# Mutational analysis of a minibinder against toxin CcdB

The target is toxin CcdB from Myxococcota.

Target sequence: MAQFDVYKNVRGGKFSLLLDVQTDLLARLATRVVVPMATVKQYGATPISRLNPIFKIQGARYVLVFQELAAIEANGLGEQVGTLAAHRAELVAALDLLLTGI

Starting binder sequence: SAERAALRRRLRLARAAKRFLRRSNGNPALIRRAFIALIVAASSFPEDDPAYQALAASLKELADFDPNDPDDRRALQRILDDLERELEERLS

The predicted pose of the binder on its target:
């Protein structure tokens, strides 16, 4: 697994995908830090532009909900369905905004 | 330079994590947010950076992090203090 890979959420629900923001050298941790993702239709709220970017995964549009950034147990990550590594700069900027306010 | 900008970014993350921990007053949600900010900062280092290797080794102490365990909170504080000091030294 690599930073910014996208996985199915084993628990399902509104947040059907999870973006992994950790690198592999931290794999000894019991948890992974993830950003939950919901389809645009299921999200239902007005996106905040920099904290809720939208990307297409397997033909559907997903809102990344950086406000729900969480550490979850690693067994909550299912099958890998894609990667957003090509969007690294935008994802890093969202993490910075969320965590530092800048 | 791009390298110094990246160091400043990591320093901001470390300082944000320390603020979450300082303001937590035992609140496990804020302590967990400090831990998450540390993990994000650690994940932003190049894999071959000696600071990343040292940080990954230290994070073994927090492999099963419990915000209600005072030993884990003390380790989190120490790791954050060391990270901030390392980054300040690189930027001086």
């Amino acid at each position: 697994m690599a930073q910014f890979d996208v996985y199915k959420n084993v628990r399902g629900g509104k947040f059907s995908l999870l973006l992994d923001v950790q690198t592999d050298l931290l794999a000894r941790l019991a948890t992974r830090v993830v950003v939950p993702m919901a389809t645009v239709k299921q999200y239902g709220a007005t996106p905040i532009s920099r904290l809720n970017p939208i990307f297409k995964i397997q033909g559907a549009r997903y809102v990344l909900v950086f406000q729900e950034l969480a550490a979850i147990e690693a067994n909550g990550l299912g099958e890998q369905v894609g990667t957003l590594a090509a969007h690294r700069a935008e994802l890093v900027a969202a993490l910075d905004l969320l965590l530092t306010g800048i | 330079s791009a390298e110094r900008a990246a160091l400043r970014r990591r320093l901001r993350l470390a300082r944000a994590a320390k603020r979450f921990l300082r303001r937590s007053n035992g609140n496990p949600a804020l302590i967990r947010r400090a831990f998450i900010a540390l993990i994000v900062a650690a994940s932003s280092f190049p894999e071959d950076d000696p600071a990343y290797q040292a940080l990954a080794a230290s994070l073994k102490e927090l492999a099963d992090f419990d915000p209600n365990d005072p030993d884990d909170r003390r380790a989190l504080q120490r790791i954050l203090d060391d990270l901030e000091r390392e980054l300040e030294e690189r930027l001086s």

All structures and binding outcomes here are computed predictions, not laboratory measurements.

## Trial 1: R9A, L13V, F20I

The binder mutations R9A, L13V and F20I rank worse than the starting design, which remains the reference (the best design so far). On helix 1, A9 gives up the arginine's salt bridge to target D96, V13 keeps target L99 but loses T100, and I20 drops a marginal contact with L99. Binder A16 and A37 also lose their contacts with this patch. A looser fit against the target's last helix may outweigh the new contacts made by binder S43 and A63.

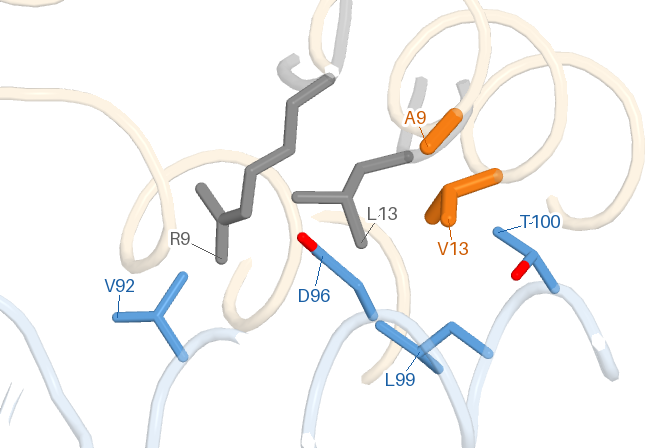
L13V and R9A near target V92, D96, L99 and T100, with old side chains in gray, new ones in orange and target residues in blue. Dashes in these pictures mark polar contacts in a single prediction; the text counts only contacts that most of the models share.

## Trial 2: R9G, S43N

R9G with S43N gives a large predicted loss. In the reference, binder R9 pairs with target D96, and S43 on helix 2 hydrogen-bonds to the backbone of target T23. The variant has no reliable docking arrangement, so its contacts cannot be read. Glycine removes the charge and may weaken helix 1, while asparagine needs more room than serine.

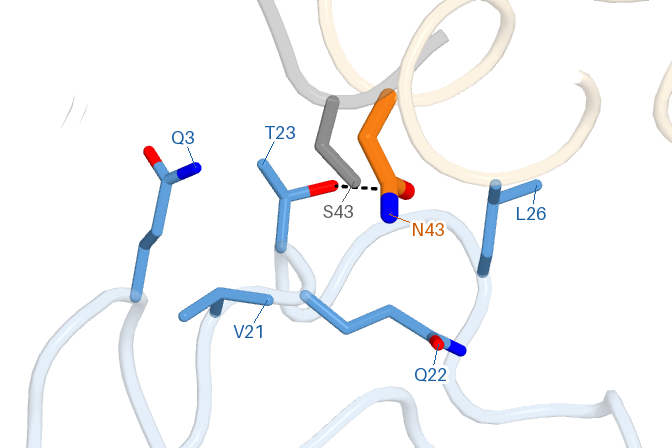
S43N beside target Q3, V21, Q22, T23 and L26.

## Trial 3: A42V, E47T, A63Q

Together, A42V, E47T and A63Q are expected to hurt binding. V42 on helix 2 sits more firmly against target L26, and T47 in the following loop keeps target L25. Q63 retains its backbone hydrogen bond to target A30 and adds contact with R28 and L29. However, binder A16 loses target T100 and binder Y52 loses its bond to the L25 backbone, suggesting that the local gains shift the binder unfavorably.

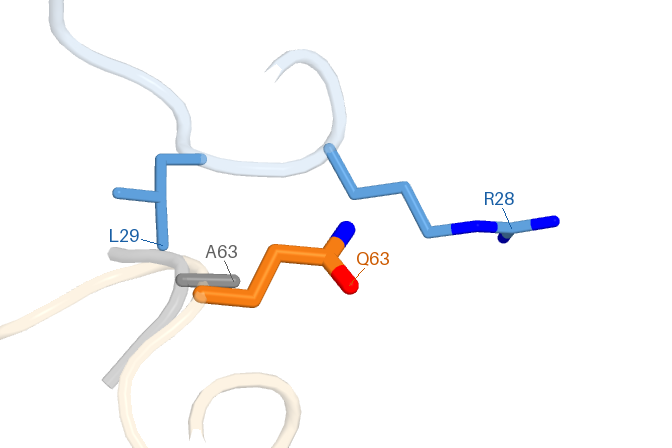
A63Q next to target R28 and L29.

## Trial 4: L13F, S43L, Y52Q

The combination of L13F, S43L and Y52Q ranks far worse, and the complex cannot be modelled with confidence. Phenylalanine enlarges a side chain resting on target L99 and T100, and leucine removes the hydroxyl facing target T23. Glutamine replaces the helix 3 tyrosine that covers target L25 and hydrogen-bonds to T23 and L25. Any of these could contribute.

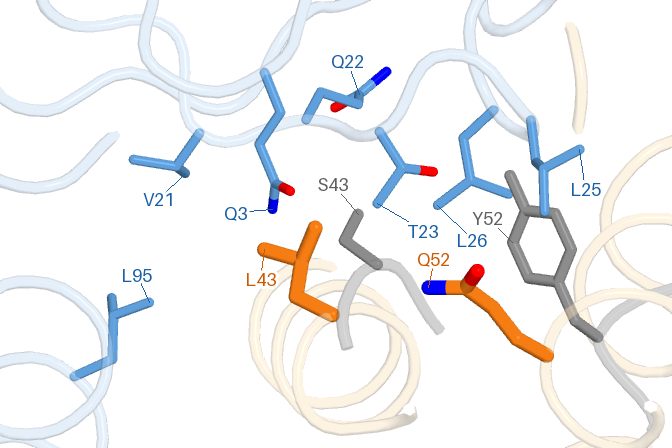
S43L and Y52Q with target residues including Q22, T23, L25 and L26.

## Trial 5: A16M, R33E, L62E

Predicted binding is sharply reduced by A16M, R33E and L62E, with no dependable placement of the binder. In the reference, A16 lies against target T100, R33 grazes target L98 and L99, and L62 grazes target L29. Methionine may crowd the first site, and the glutamates put negative charge near leucines that cannot compensate for it.

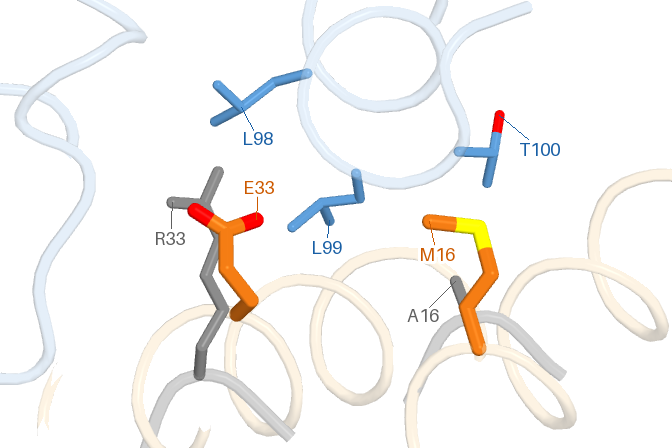
A16M and R33E near target L98, L99 and T100, with the variant superimposed on the earlier design's pose.

## Trial 6: F20I, S43A

F20I and S43A are predicted to impair binding severely, leaving the binder's position uncertain. Binder F20 only brushes target L99, whereas S43 bonds to the target T23 backbone. Because F20I still allowed a defined complex in trial 1, loss of the serine hydroxyl is the likelier cause, although it is not tested alone.

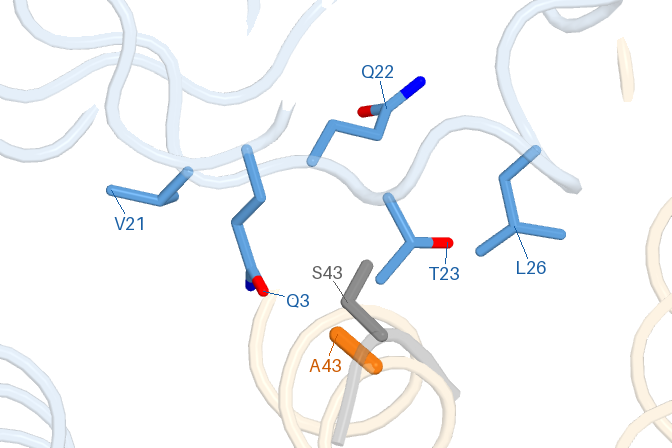
S43A facing target Q3, V21, Q22, T23 and L26.

## Trial 7: L7R, D64H

L7R with D64H yields a predicted gain, and both are carried into the new reference. Position 7 on helix 1 has no lasting target contact with either residue. In the loop after helix 3, H64 rests against target A30, which aspartate hardly reached, and its ring may suit that small nonpolar surface better than a carboxylate. Binder S43 adds a backbone hydrogen bond to target Q3 and closer contact with T23, while binder Y52 loses its bond to T23.

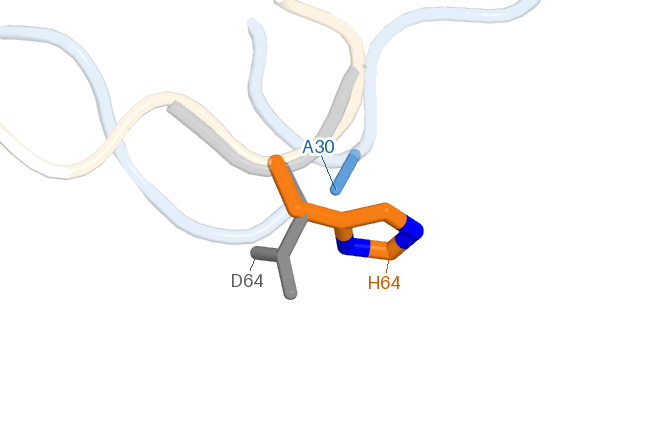
D64H beside target A30.

## Trial 8: L13D, V40F, A63M

A large predicted loss follows L13D, V40F and A63M, and no trustworthy complex emerges. Aspartate brings a charge to the contact with target L99 and T100. Phenylalanine may be too bulky where V40 on helix 2 meets target L95 and L99. Methionine enlarges a loop residue that holds target A30 through its backbone.

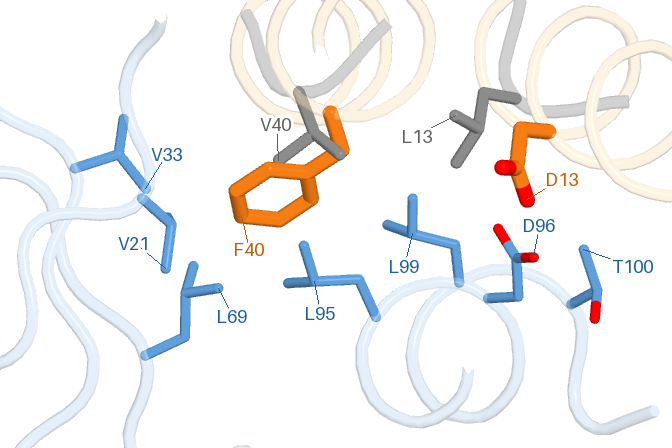
V40F and L13D among target residues including L95, D96, L99 and T100.

## Trial 9: F20Y, I36M, A63H

The variant carrying F20Y, I36M and A63H ranks far worse. Y20 gains a hydrogen bond to the backbone of target L99, and H63 gains one to that of target R28. On helix 2, however, I36 fits among target V33, L69, A70 and A71, while M36 reaches only L69 and A70. Binder R12 also trades target I102 for a salt bridge with D96. The added polar bonds may fail to offset a poorer fit in the hydrophobic patch.

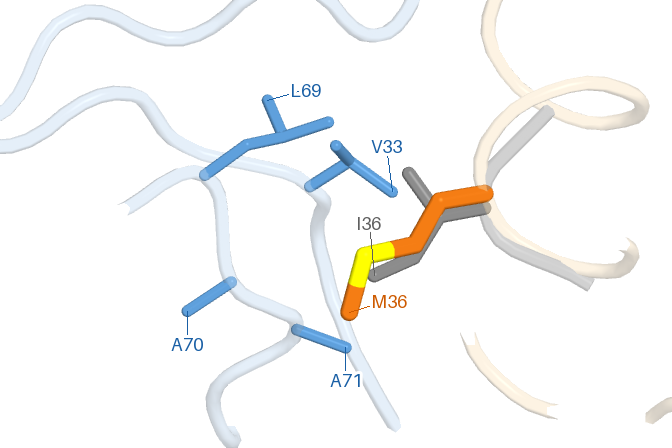
I36M against target V33, L69, A70 and A71.

## Trial 10: A29Q, S43N, A63E

A29Q, S43N and A63E are expected to hurt binding. Binder position 29 stays clear of the target, and E63 adds contact with target R28 while keeping its backbone bond to A30. N43 hydrogen-bonds to target V21 and T23 but loses the bond to Q3, and binder V40 separates from target L95. The larger amide may push this part of helix 2 out of place.

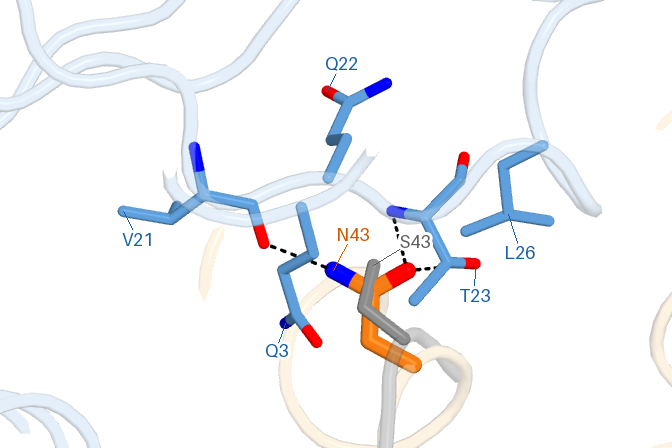
S43N amid target Q3, V21, Q22, T23 and L26.

## Trial 11: S43T, E89A

Predicted binding is reduced with S43T and E89A. Position 89 on helix 4 makes no persistent target contact before or after. T43 still touches target Q22 and T23 but loses the hydrogen bonds to Q3 and the T23 backbone. A hydroxyl alone therefore seems insufficient, perhaps because threonine's extra methyl group spoils the geometry.

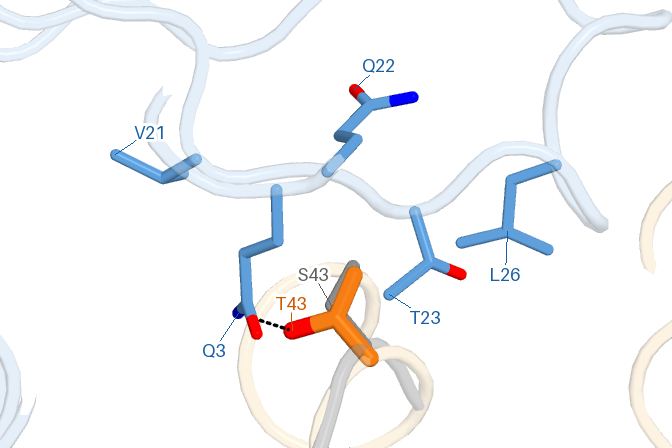
S43T near target Q3, V21, Q22, T23 and L26.

## Trial 12: R12Y, E47K

R12Y with E47K ranks worse. Y12 on helix 1 preserves the contact with target I102, and K47 keeps target L25 while adding a salt bridge to D24. The contacts do not explain this outcome.

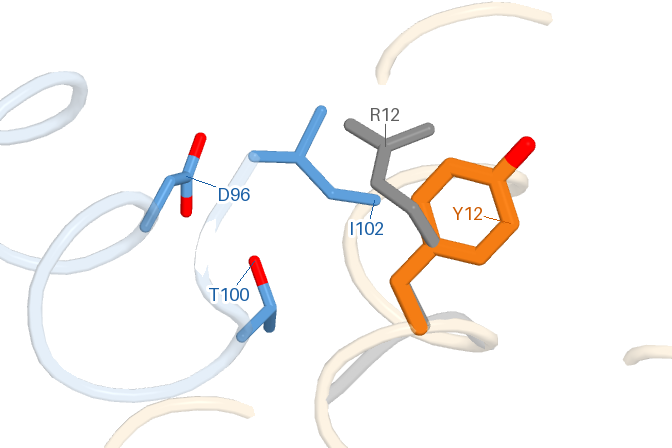
R12Y with target D96, T100 and I102.

## Trial 13: I39Q, E47L

I39Q and E47L are predicted to impair binding substantially. I39 on helix 2 lies against target Q22, L29 and V33, whereas Q39 hydrogen-bonds to Q22 and contacts T23 and L26 instead. L47 no longer holds target L25. Binder I36 also loses target A70 and A71, and binder S43 loses its bond to Q3. A polar residue at position 39 may thus unsettle the neighboring contacts.

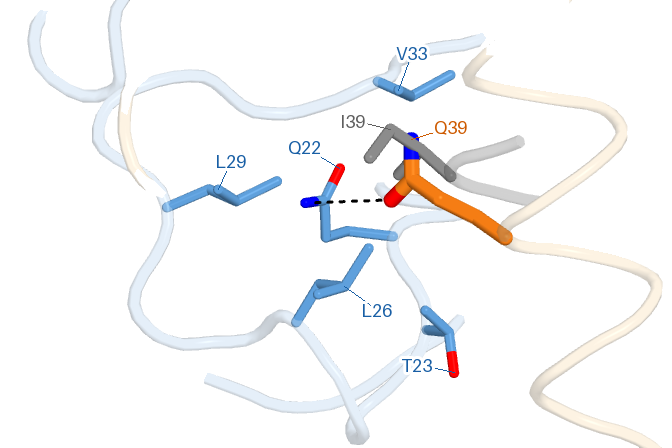
I39Q among target Q22, T23, L26, L29 and V33.

## Trial 14: E3A, R32Q, A37T

E3A, R32Q and A37T are expected to help, and all three enter the reference. Binder position 3 remains away from the target. On helix 2, Q32 makes a glancing contact with target A71 that arginine lacked, and T37 meets target L99 as alanine did. Threonine may fill that space more fully, but these small differences do not clearly account for the gain.

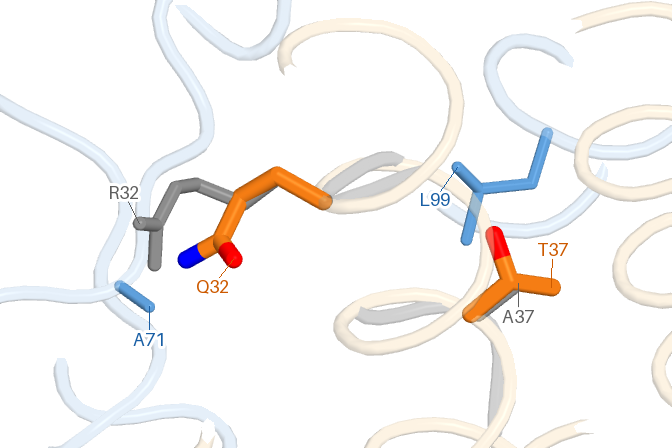
A37T and R32Q near target L99 and A71.

## Trial 15: R9E, I36E

With R9E and I36E, predicted binding falls steeply and the docking becomes unreliable. Binder R9 lies along target V92 and D96, so glutamate there would face another acid. At position 36, glutamate would bring charge into the nonpolar patch of target V33, L69, A70 and A71. Both are plausible penalties.

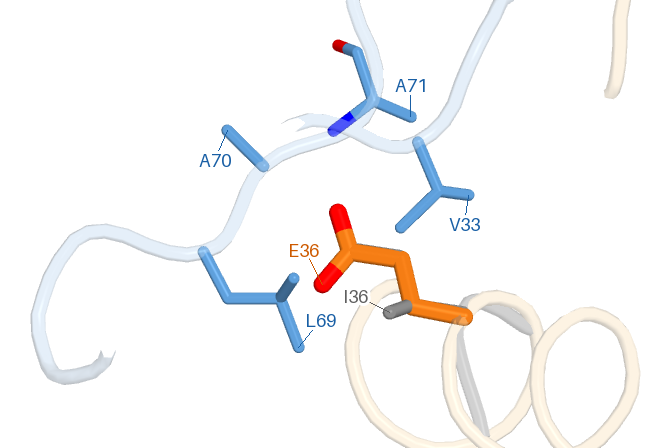
I36E at target V33, L69, A70 and A71, with the variant overlaid on the earlier design's pose.

## Trial 16: I39V, Y52L, K60A

I39V, Y52L and K60A are predicted to improve binding and are carried forward together. V39 keeps target Q22 and V33 but releases L29, which binder F35 now covers. Similarly, L52 keeps target L25 but releases L26, now met by binder L59. Binder E47 loses L25. On helix 3, K60A removes a positive charge near target R28. Reduced repulsion and redistributed hydrophobic contacts could both contribute.

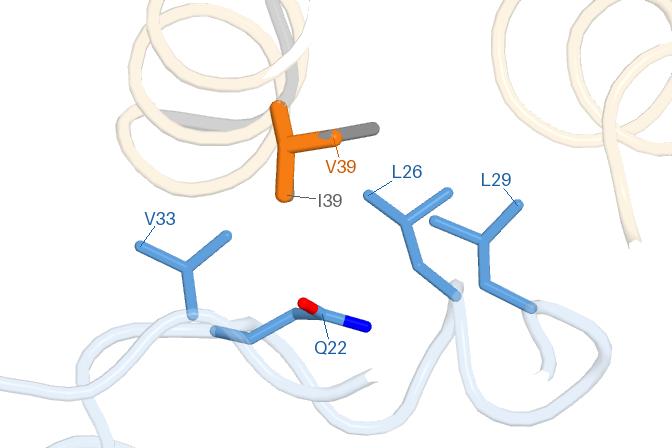
I39V with target Q22, L26, L29 and V33.

## Trial 17: L13I, A42G, S43T

The set L13I, A42G and S43T ranks far worse. I13 only skims target L99 and T100, where leucine sat firmly, and binder R9 loses target V92. G42 remains marginal to target T23 and L26 and may destabilize helix 2. T43 again lacks the hydrogen bonds to target Q3 and T23. Branching near the backbone may fit poorly at both 13 and 43.

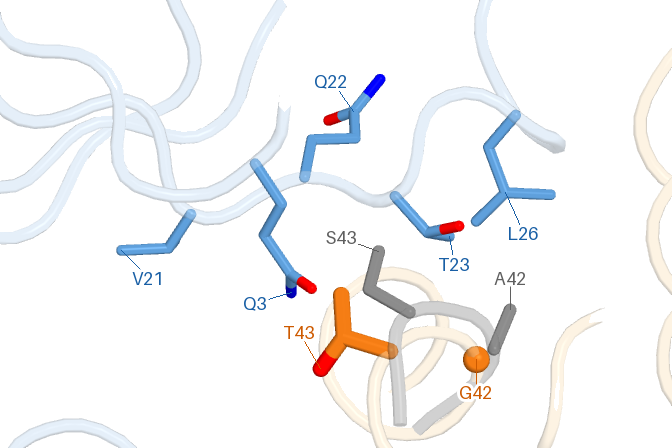
S43T and A42G beside target Q3, V21, Q22, T23 and L26.

## Trial 18: R9F, S43H

R9F with S43H produces a large predicted loss. F9 keeps contact with target V92 and D96, and the salt bridge to D96 passes to binder R12. H43 retains the hydrogen bonds to target Q3 and T23 and reaches L26, but binder V40 loses target L95, as in trial 10. The ring may wedge helix 2 away, although the contacts only partly explain so large a change.

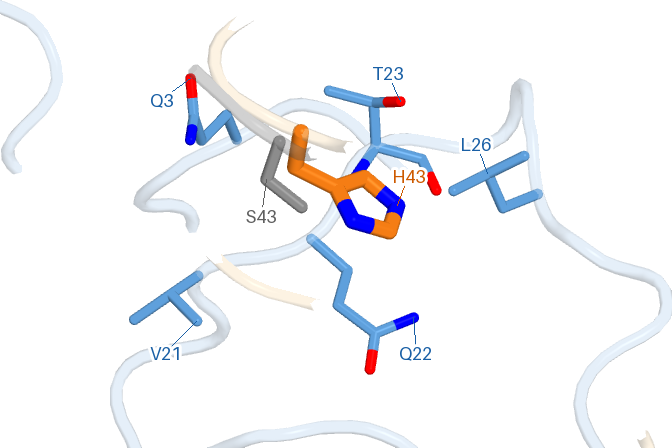
S43H against target Q3, V21, Q22, T23 and L26.

## Trial 19: R9Y, L59A

Predicted binding is essentially unchanged by R9Y and L59A, so the reference stays. Y9 lies against target V92 and D96, while binder R12 again takes over the salt bridge. A59 has only slight contact with target L26, which leucine covered. Both changes appear tolerable, though opposing effects could cancel. This result also points toward S43H as the likelier problem in trial 18.

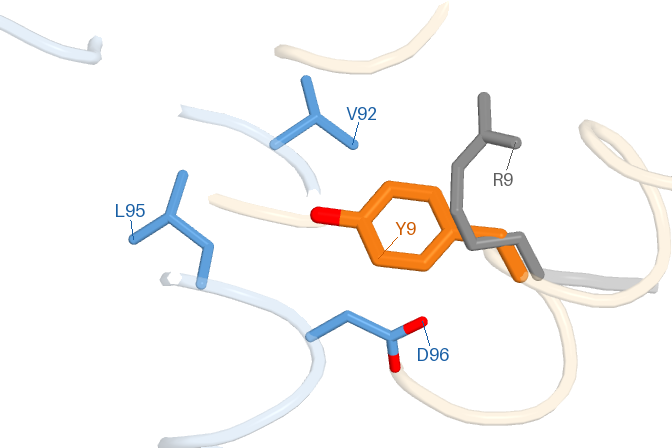
R9Y near target V92, L95 and D96.

## Final design

The best design comes from trial 16 and carries E3A, L7R, R32Q, A37T, I39V, Y52L, K60A and D64H. It ranks far better than the start, and its interface is predicted with confidence.

Final binder sequence: SAARAARRRRLRLARAAKRFLRRSNGNPALIQRAFITLVVAASSFPEDDPALQALAASLAELAHFDPNDPDDRRALQRILDDLERELEERLS

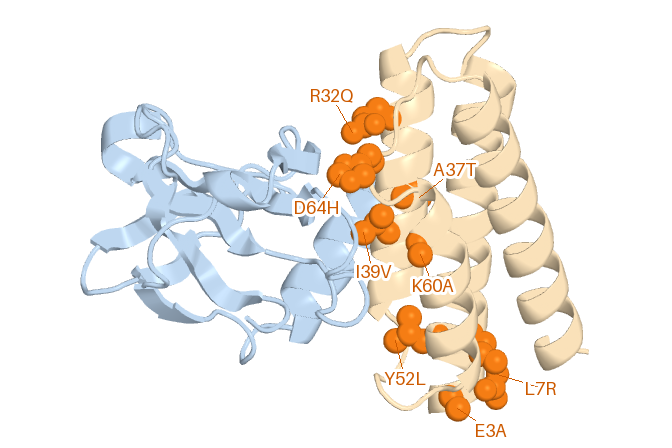
The final complex, with the target in pale blue, the binder in pale orange and side chains that differ from the start as orange spheres.

## What the predictions favor against CcdB

Every trial combines mutations, so preferences at single positions are inferences. The predictions favor a closely fitted, largely nonpolar face on binder helix 2: I36 against target V33 and L69 to A71, a small aliphatic residue at 39 against Q22 and V33, and V40 and T37 against L95 and L99. Serine is preferred at binder position 43, where it hydrogen-bonds to target Q3 and T23. Every variant replacing it ranks worse.

On helix 1, the predictions favor L13 and a small A16 against target L99 and T100, with R12 beside target I102. Position 9 suits a large side chain along target V92 and D96. Arginine works in the models, and tyrosine appears acceptable when R12 supplies the salt bridge.

Along the target loop from L25 to A30, the favored design offers hydrophobic F35, L52 and L59, although L59 may be dispensable. It also has an uncharged residue at 60 near target R28, alanine at 63 with its backbone bonded to target A30, and histidine at 64.

The predictions argue against acids at binder positions 9, 13 and 36, glutamine at 39, and added bulk at 16, 40, 43 and 63. Extra hydrogen bonds or salt bridges do not by themselves improve predicted binding, particularly when existing hydrophobic contacts are lost.